How does a nanobody grip a surface where greasy side chains sit among polar groups that are costly to strip of water? This site on the putative pre-16S rRNA nuclease of Bacteroides fragilis poses that problem across a strand, several helices and their loops.

The target: MSRIVAIDYGRKRTGIAVSDTMQIIANGLTTVPTHELLDFITNYVKQESVERIIIGLPKQMNNEVSENMKNIEPFVRSLKKRLPDMPVEYVDERFTSVLAHRTMLEAGLKKKDRQNKALVDEISATIILQSYLETKRL

The starting nanobody: QVQLQESGGGLVQAGGSLRLSCAASGTTLGLNTSGWYRQAPGKEREFVATINSLGTIAYADSVKGRFTISRDNAKNTVYLQMNSLKPEDTAVYYCAVTVPLARGYRYWGQGTQVTVSS

The two are predicted to dock like this:
Amino acid sequence: MSRIVAIDYGRKRTGIAVSDTMQIIANGLTTVPTHELLDFITNYVKQESVERIIIGLPKQMNNEVSENMKNIEPFVRSLKKRLPDMPVEYVDERFTSVLAHRTMLEAGLKKKDRQNKALVDEISATIILQSYLETKRL
Amino acid sequence: QVQLQESGGGLVQAGGSLRLSCAASGTTLGLNTSGWYRQAPGKEREFVATINSLGTIAYADSVKGRFTISRDNAKNTVYLQMNSLKPEDTAVYYCAVTVPLARGYRYWGQGTQVTVSS
């Protein structure tokens, strides 16, 4: 087994999470400007053993595809061109924003700190990845 | 600066219990993955237990059912309750935290000795 990388793609900023090599625990990795994302992921995969990349599919409550999907598809095409042997999978990410804010409240963050957009993105990516890992376990 | 201070180690007879504490400063444990690792003499440091920002917990198979990890966000402290201790649990126990915005950089405490006598 090796690591799974999760991407919470955003127009300006992208949250990234990674698992341990045993695929038990999701950890936040970083938030990057989205224009740097392709180079960051490519370099990370060169340095670490990654078996799969998952990307949150930003559906709304009514199951409609969000405007952000128009930006995600070109990114995925570029990613597959750079990493042709890397599996890339979309996963449903409804409710991650609510869970990210709950996580920050439970950690004791004040309102000002809970408005940190980079932190929200990173925690959202962690939620996406942890949910994925738990689905893979029976 | 991230600092981790372990306490609660000591000498205990087999079958006994200890509770380790790790107080953190310079980071918020509730936003990070934190936990416990151990290193016996002549062995590699090994995973014991972790808890992530979401409250998800993992244990090494060797301690599952005997050890319990928990976190108190108000005290910014992570705990390891160790029950039914065995001589093979003898090791230096280290607290660790992974800070996401530092590219997953892991910070370590200085360690606390746990010695289980038969």

All structures and outcomes here are computed predictions, and real binding may differ. Numbering runs sequentially along each chain, without an antibody scheme. Changes are always in the binder, and the residues it contacts are the target's. Each round starts from the parent sequence, the best design so far.

## Round 1: Positions 33 and 100

Thr33 hydrogen-bonds to the target's Asn27, while Pro100 rests against Gly28 and Glu122. What comes of changing threonine 33 to serine and proline 100 to serine?

The pair is predicted to bind better and is kept. Ser33 preserves its bond, and Ser100 adds one to Glu122, plausibly helping because proline has no hydrogen to donate.

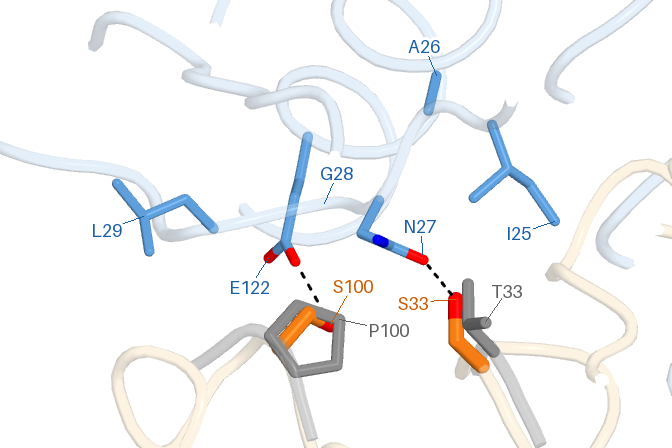
Proline 100 and threonine 33 to serine near Asn27 and Glu122, with old side chains gray, new ones orange and target residues blue. In every panel, a dashed line is a polar contact in that particular model; the text goes by what most predictions agree on, which may be fewer bonds.

## Round 2: Positions 31, 53, 57 and 103

Leu31 touches Met104, Ala107, Leu109 and Leu119, whereas Ser53, Ile57 and Arg103 only graze the target. What about leucine 31 to isoleucine, serine 53 to isoleucine, isoleucine 57 to threonine and arginine 103 to aspartate?

Superior by the score, this becomes the parent sequence. Ile53 meets Ile123 and Thr126, and Asp103 hydrogen-bonds to Thr30. Those gains may outweigh Ile31 losing Met104 and Ala107.

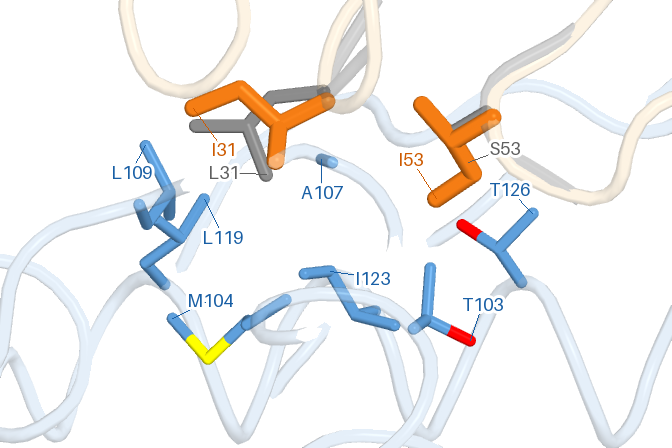
Leucine 31 and serine 53 to isoleucine, near the target's Leu109, Leu119, Ile123 and Thr126.

## Round 3: Positions 33, 52, 53 and 57

Ser33 bonds to Asn27, and Asn52 to Gln130 and the Ala26 backbone. Ile53 touches Ile123, and Thr57 skims Ile25. What follows from serine 33 to glycine, asparagine 52 to valine, isoleucine 53 to threonine and threonine 57 to isoleucine?

Predicted binding is far worse, and the binder cannot be reliably placed. Removing the hydrogen-bonding side chains at 33 and 52 is a likely cause.

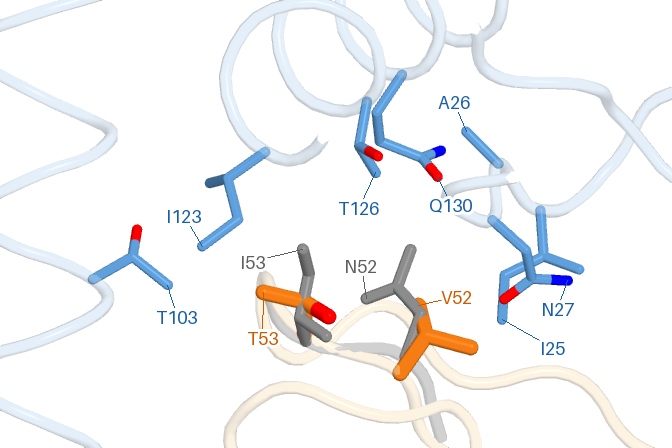
Asparagine 52 to valine and isoleucine 53 to threonine, laid onto the earlier pose near the target's Ala26, Ile123 and Gln130.

## Round 4: Positions 50 and 54

Thr50 leans on Ile25, and Leu54 on Thr126, Ile127 and Gln130. How do threonine 50 to asparagine and leucine 54 to alanine fare?

By the model, this design is far less likely to bind. No dependable structure emerges, but both changes remove nonpolar surface that probably helps seat the binder.

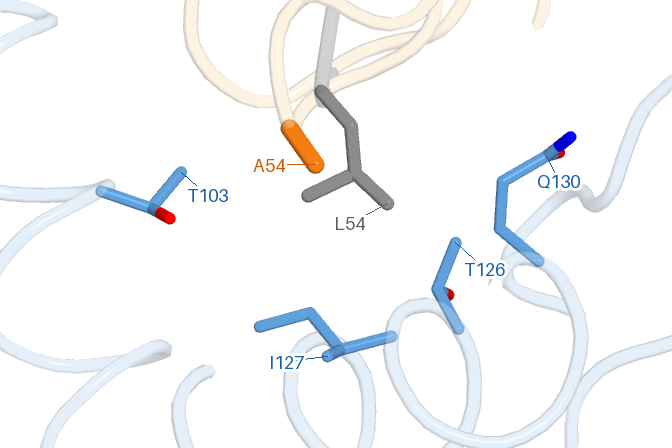
Leucine 54 to alanine, with the target's Thr126, Ile127 and Gln130.

## Round 5: Position 102

Ala102 has no consistent partner on the target. Does alanine 102 to serine matter?

It is predicted to boost binding greatly and carries forward. Ser102 merely brushes Leu29 and Thr30, but the binder's Leu101 now reaches Thr31, Ala58 touches Ile25, and Asp103 makes a backbone-to-backbone hydrogen bond with Leu29. Serine may act indirectly, settling its loop against the target's strand.

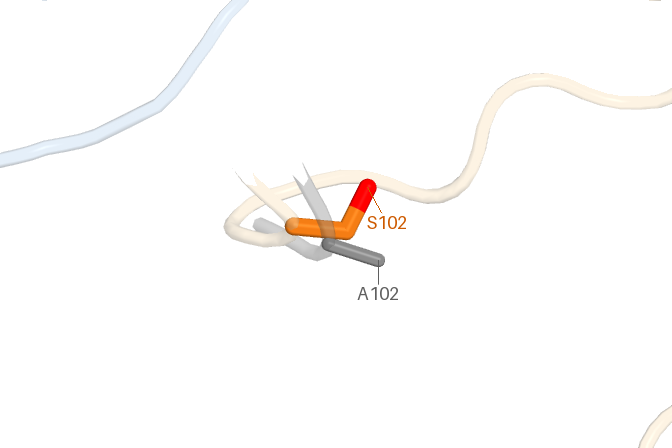
Alanine 102 to serine, with no target residue near enough to draw.

## Round 6: Positions 31, 33 and 103

Ile31 contacts Leu109, Leu119 and Ile123. Ser33 bonds to Asn27, and Asp103 to Leu29 and Thr30. What happens with isoleucine 31 to leucine, serine 33 to arginine and aspartate 103 to threonine?

The result is far inferior by the score. Leu31 retains only Leu109, Arg33 touches Asn27 without bonding, and Thr103 loses steady contact. Ser100's bond to Glu122 also disappears, suggesting wider disruption of the polar contacts.

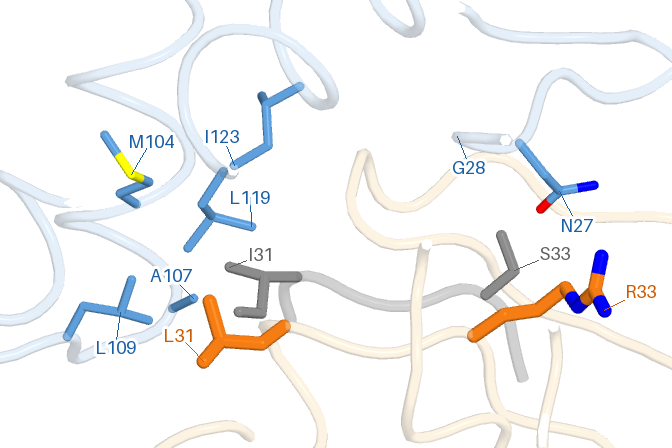
Isoleucine 31 to leucine and serine 33 to arginine, near the target's Asn27, Leu109 and Leu119.

## Round 7: Positions 28, 53 and 101

Thr28 touches Ala107 and Leu109; Ile53 meets Thr103, Ile123 and Thr126; Leu101 nestles among Thr31, Ala118, Leu119 and Glu122. What do threonine 28 to isoleucine, isoleucine 53 to serine and leucine 101 to glycine do?

They are predicted to diminish binding. Ile28 keeps the same partners, but Ser53 and Gly101 scarcely reach the target, and Asp103 loses its backbone bond. Lost hydrophobic burial probably contributes.

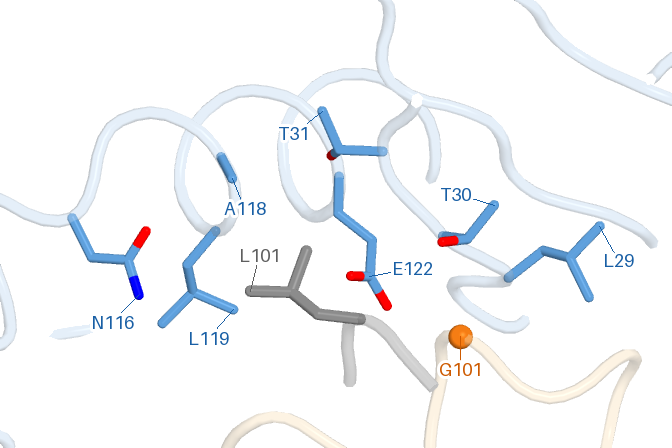
Leucine 101 to glycine, near the target's Thr31, Ala118, Leu119 and Glu122.

## Round 8: Positions 33 and 100

Ser33 and Ser100 hydrogen-bond to Asn27 and Glu122, respectively. How about serine 33 to threonine with serine 100 to valine?

This version is predicted to bind worse. Thr33 keeps its bond, while Val100 touches Leu119 and Glu122 but offers no hydroxyl. The carboxylate likely prefers a donor to a greasy neighbor.

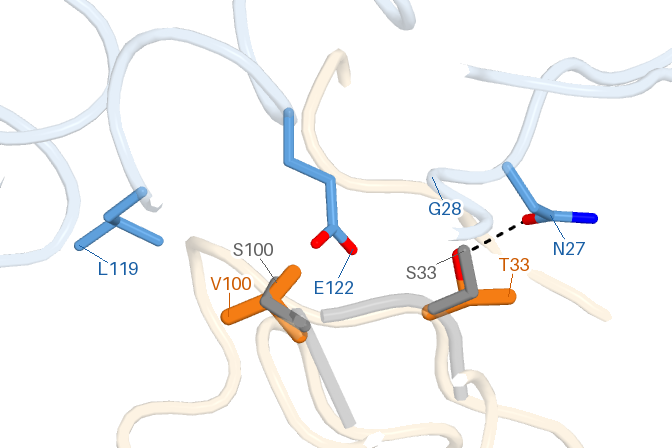
Serine 100 to valine and serine 33 to threonine, near the target's Asn27, Leu119 and Glu122.

## Round 9: Positions 50, 52 and 101

Thr50 touches Ile25, Asn52 bridges Ala26 and Gln130, and Leu101 lies between strand and helix. Where do threonine 50 to methionine, asparagine 52 to glutamine and leucine 101 to tyrosine lead?

Binding becomes much less likely, by the model. The binder shifts: Met50 still touches Ile25, but Gln52 bonds to the Ile24 backbone and Tyr101 lies against Leu29. The larger side chains may not fit the original arrangement.

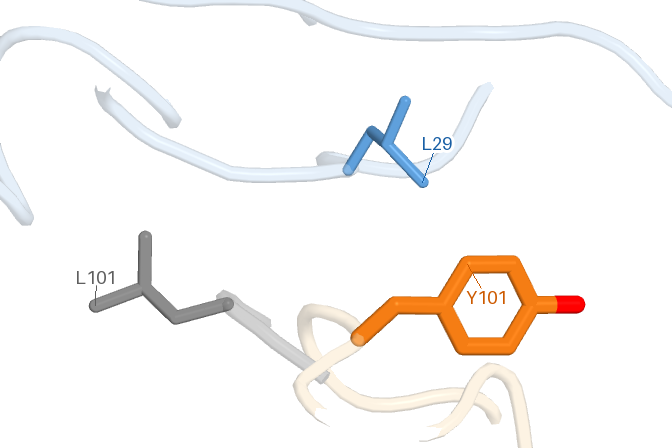
Leucine 101 to tyrosine by the target's Leu29, with the old binder laid onto the new pose.

## Round 10: Positions 50, 56 and 100

Thr50 and Thr56 share Ile25, Thr56 also touches Gln130, and Ser100 bonds to Glu122. What results from threonine 50 to methionine, threonine 56 to glutamate and serine 100 to valine?

The trio is predicted to diminish binding sharply. Met50 keeps Ile25, but Glu56 leaves it and sits near the target's Glu134, where like charges probably repel. Valine again forfeits the Glu122 bond.

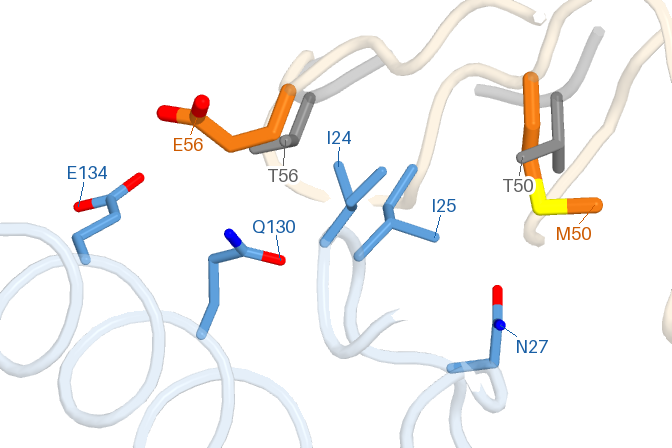
Threonine 56 to glutamate and threonine 50 to methionine, near the target's Ile25, Gln130 and Glu134.

## Round 11: Positions 28, 53 and 105

Thr28 rests on Ala107 and Leu109, and Ile53 on Thr103, Ile123 and Thr126, while Tyr105 has no lasting contact. What of threonine 28 to isoleucine, isoleucine 53 to tyrosine and tyrosine 105 to glutamate?

The design is predicted to bind better and becomes the parent sequence. Tyr53 keeps isoleucine's partners and adds hydrogen bonds to Glu122 and Thr126, though Asp103 trades its Thr30 bond for contact with Phe40. Ile28 and Glu105 gain no partners, so the tyrosine is the likeliest contributor, although it is not tested alone.

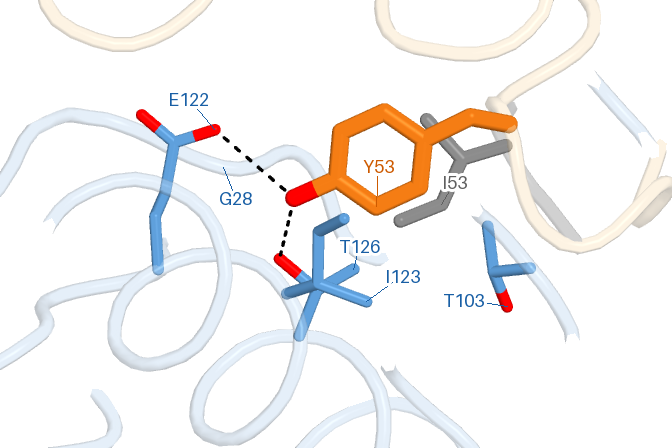
Isoleucine 53 to tyrosine, among the target's Thr103, Glu122, Ile123 and Thr126.

## Round 12: Positions 50 and 53

Thr50 touches Ile25, and Tyr53 bonds to Glu122 and Thr126. How do threonine 50 to arginine and tyrosine 53 to threonine compare?

They are far inferior by the score, with no trustworthy placement. Threonine is probably too short to replace the ring, and arginine would bring bulk and charge beside Ile25.

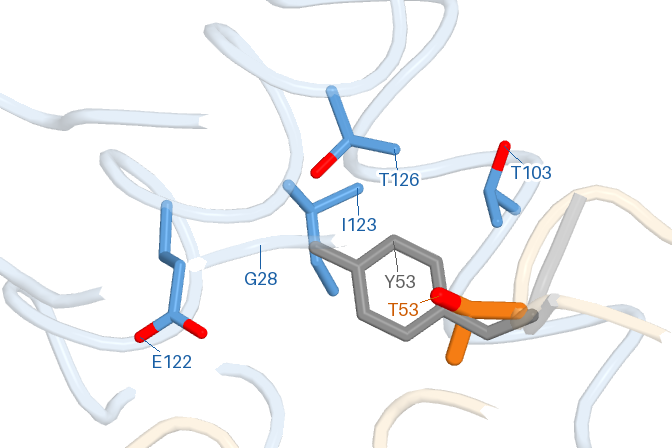
Tyrosine 53 to threonine, with the target's Glu122, Ile123 and Thr126.

## Round 13: Positions 33 and 54

Ser33 bonds to Asn27, and Leu54 covers Thr126, Ile127 and Gln130. What do serine 33 to threonine and leucine 54 to isoleucine bring?

The variant is predicted to bind far worse. Thr33 retains its bond, while Ile54 loses Thr126 and Asp103 loses Phe40. Branching nearer the backbone may fit poorly, but these small losses hardly explain the size of the drop.

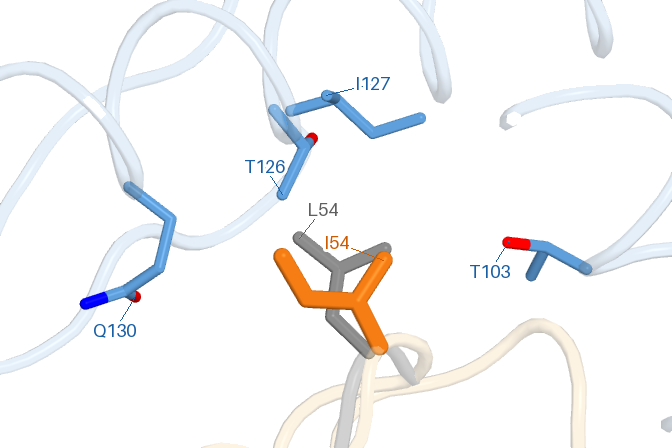
Leucine 54 to isoleucine, near the target's Thr126, Ile127 and Gln130.

## Round 14: Positions 53, 54 and 100

Tyr53, Leu54 and Ser100 all engage the helix carrying Glu122 and Thr126. What follows from tyrosine 53 to threonine, leucine 54 to alanine and serine 100 to glycine?

The model finds binding far less likely and settles on no clear arrangement. Shortening all three presumably removes much of the hold on that helix.

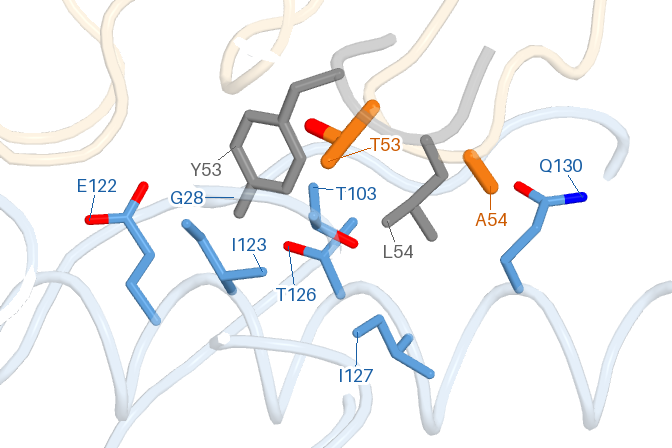
Tyrosine 53 to threonine and leucine 54 to alanine, with the target's Glu122, Thr126 and Ile127.

## Round 15: Positions 30 and 58

Gly30 grazes Thr103 and Ala107, while Ala58 touches Ile24 and Ile25. What about glycine 30 to tryptophan and alanine 58 to lysine?

Predicted binding is much worse. Trp30 spreads over the patch around Met104, Leu109 and Leu119, and Lys58 forms a salt bridge with Asp20. However, the binder's Ile28 and Ile31 both lose Leu109, and Lys58 leaves Ile25, so the new contacts seem to displace better ones.

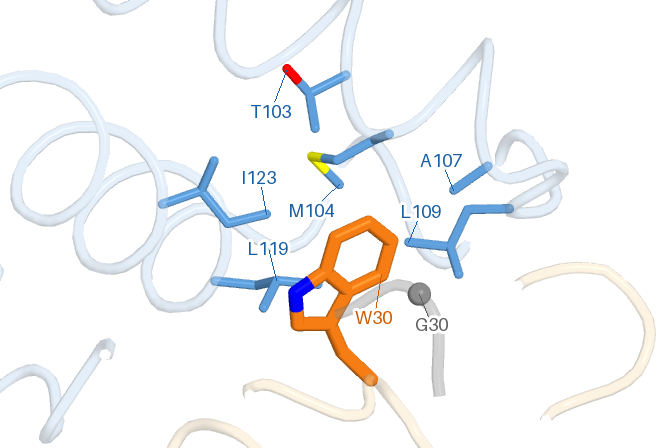
Glycine 30 to tryptophan near the target's Met104, Leu109 and Leu119, with the old binder laid onto the new pose.

## Round 16: Position 58

Ala58 sits against Ile24 and Ile25. How does alanine 58 to tyrosine fare?

It is inferior by the score. Tyr58 keeps both partners and adds Asp20 and Met22, so the contacts do not explain the decline. The ring may crowd this edge.

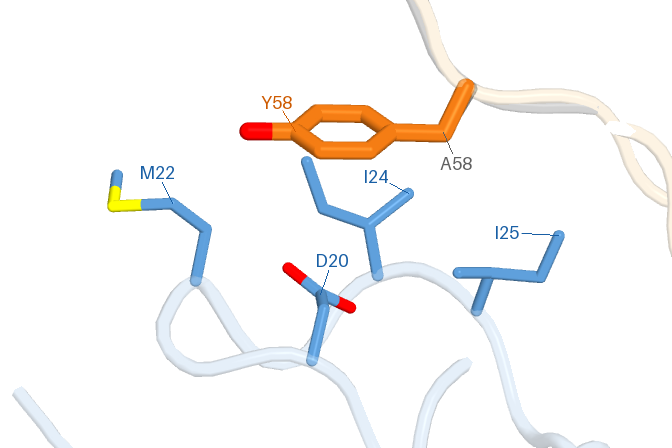
Alanine 58 to tyrosine, near the target's Asp20, Met22, Ile24 and Ile25.

## Round 17: Positions 31, 50 and 54

Ile31 touches Leu109 and Leu119, Thr50 meets Ile25, and Leu54 covers Ile127 and its neighbors. What comes of isoleucine 31 to valine, threonine 50 to isoleucine and leucine 54 to asparagine?

Together they are predicted to diminish binding severely, leaving the binder's position uncertain. A polar amide facing Ile127 is one plausible cause.

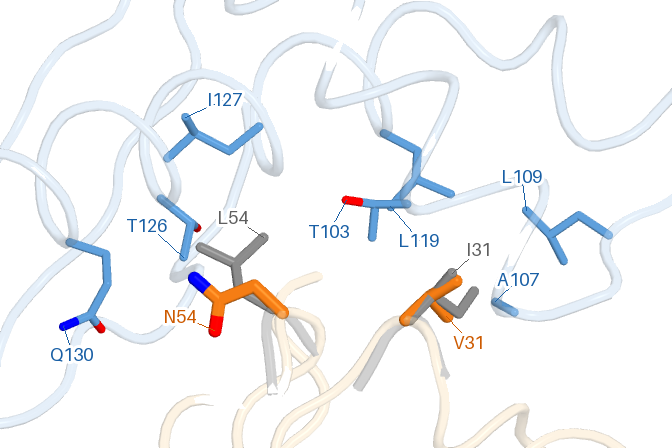
Isoleucine 31 to valine and leucine 54 to asparagine, laid onto the earlier pose near the target's Leu109, Leu119 and Ile127.

## What this target wants

The best design is that of round 11, which also carries changes from rounds 1, 2 and 5. It is predicted to bind far better than the start, with a confidently modelled interface.

Its sequence: QVQLQESGGGLVQAGGSLRLSCAASGTILGINSSGWYRQAPGKEREFVATINYLGTTAYADSVKGRFTISRDNAKNTVYLQMNSLKPEDTAVYYCAVTVSLSDGERYWGQGTQVTVSS

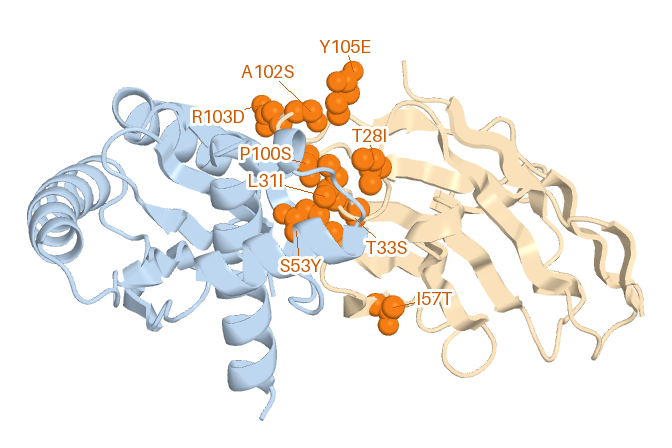
The final complex, with the target pale blue, the binder pale orange and side chains that differ from the start as orange spheres.

Against the target's helices, the predictions favor tyrosine at binder position 53, leucines at 54 and 101, and a small donor at 100 for Glu122. Isoleucines at 28 and 31 cover the target's Leu109. Along the strand they favor compact polar binder residues: Ser33, Asn52, Ser102 and Asp103. The binder's modestly sized Thr50, Thr56 and Ala58 surround Ile25.

The predictions disfavor bulk at 58. Combined changes, which are harder to apportion, also argue against bulk at 30, long side chains at 50, negative charge at 56, shrinking 53 or 101, and replacing Leu54. Extra contacts alone do not ensure better predicted binding.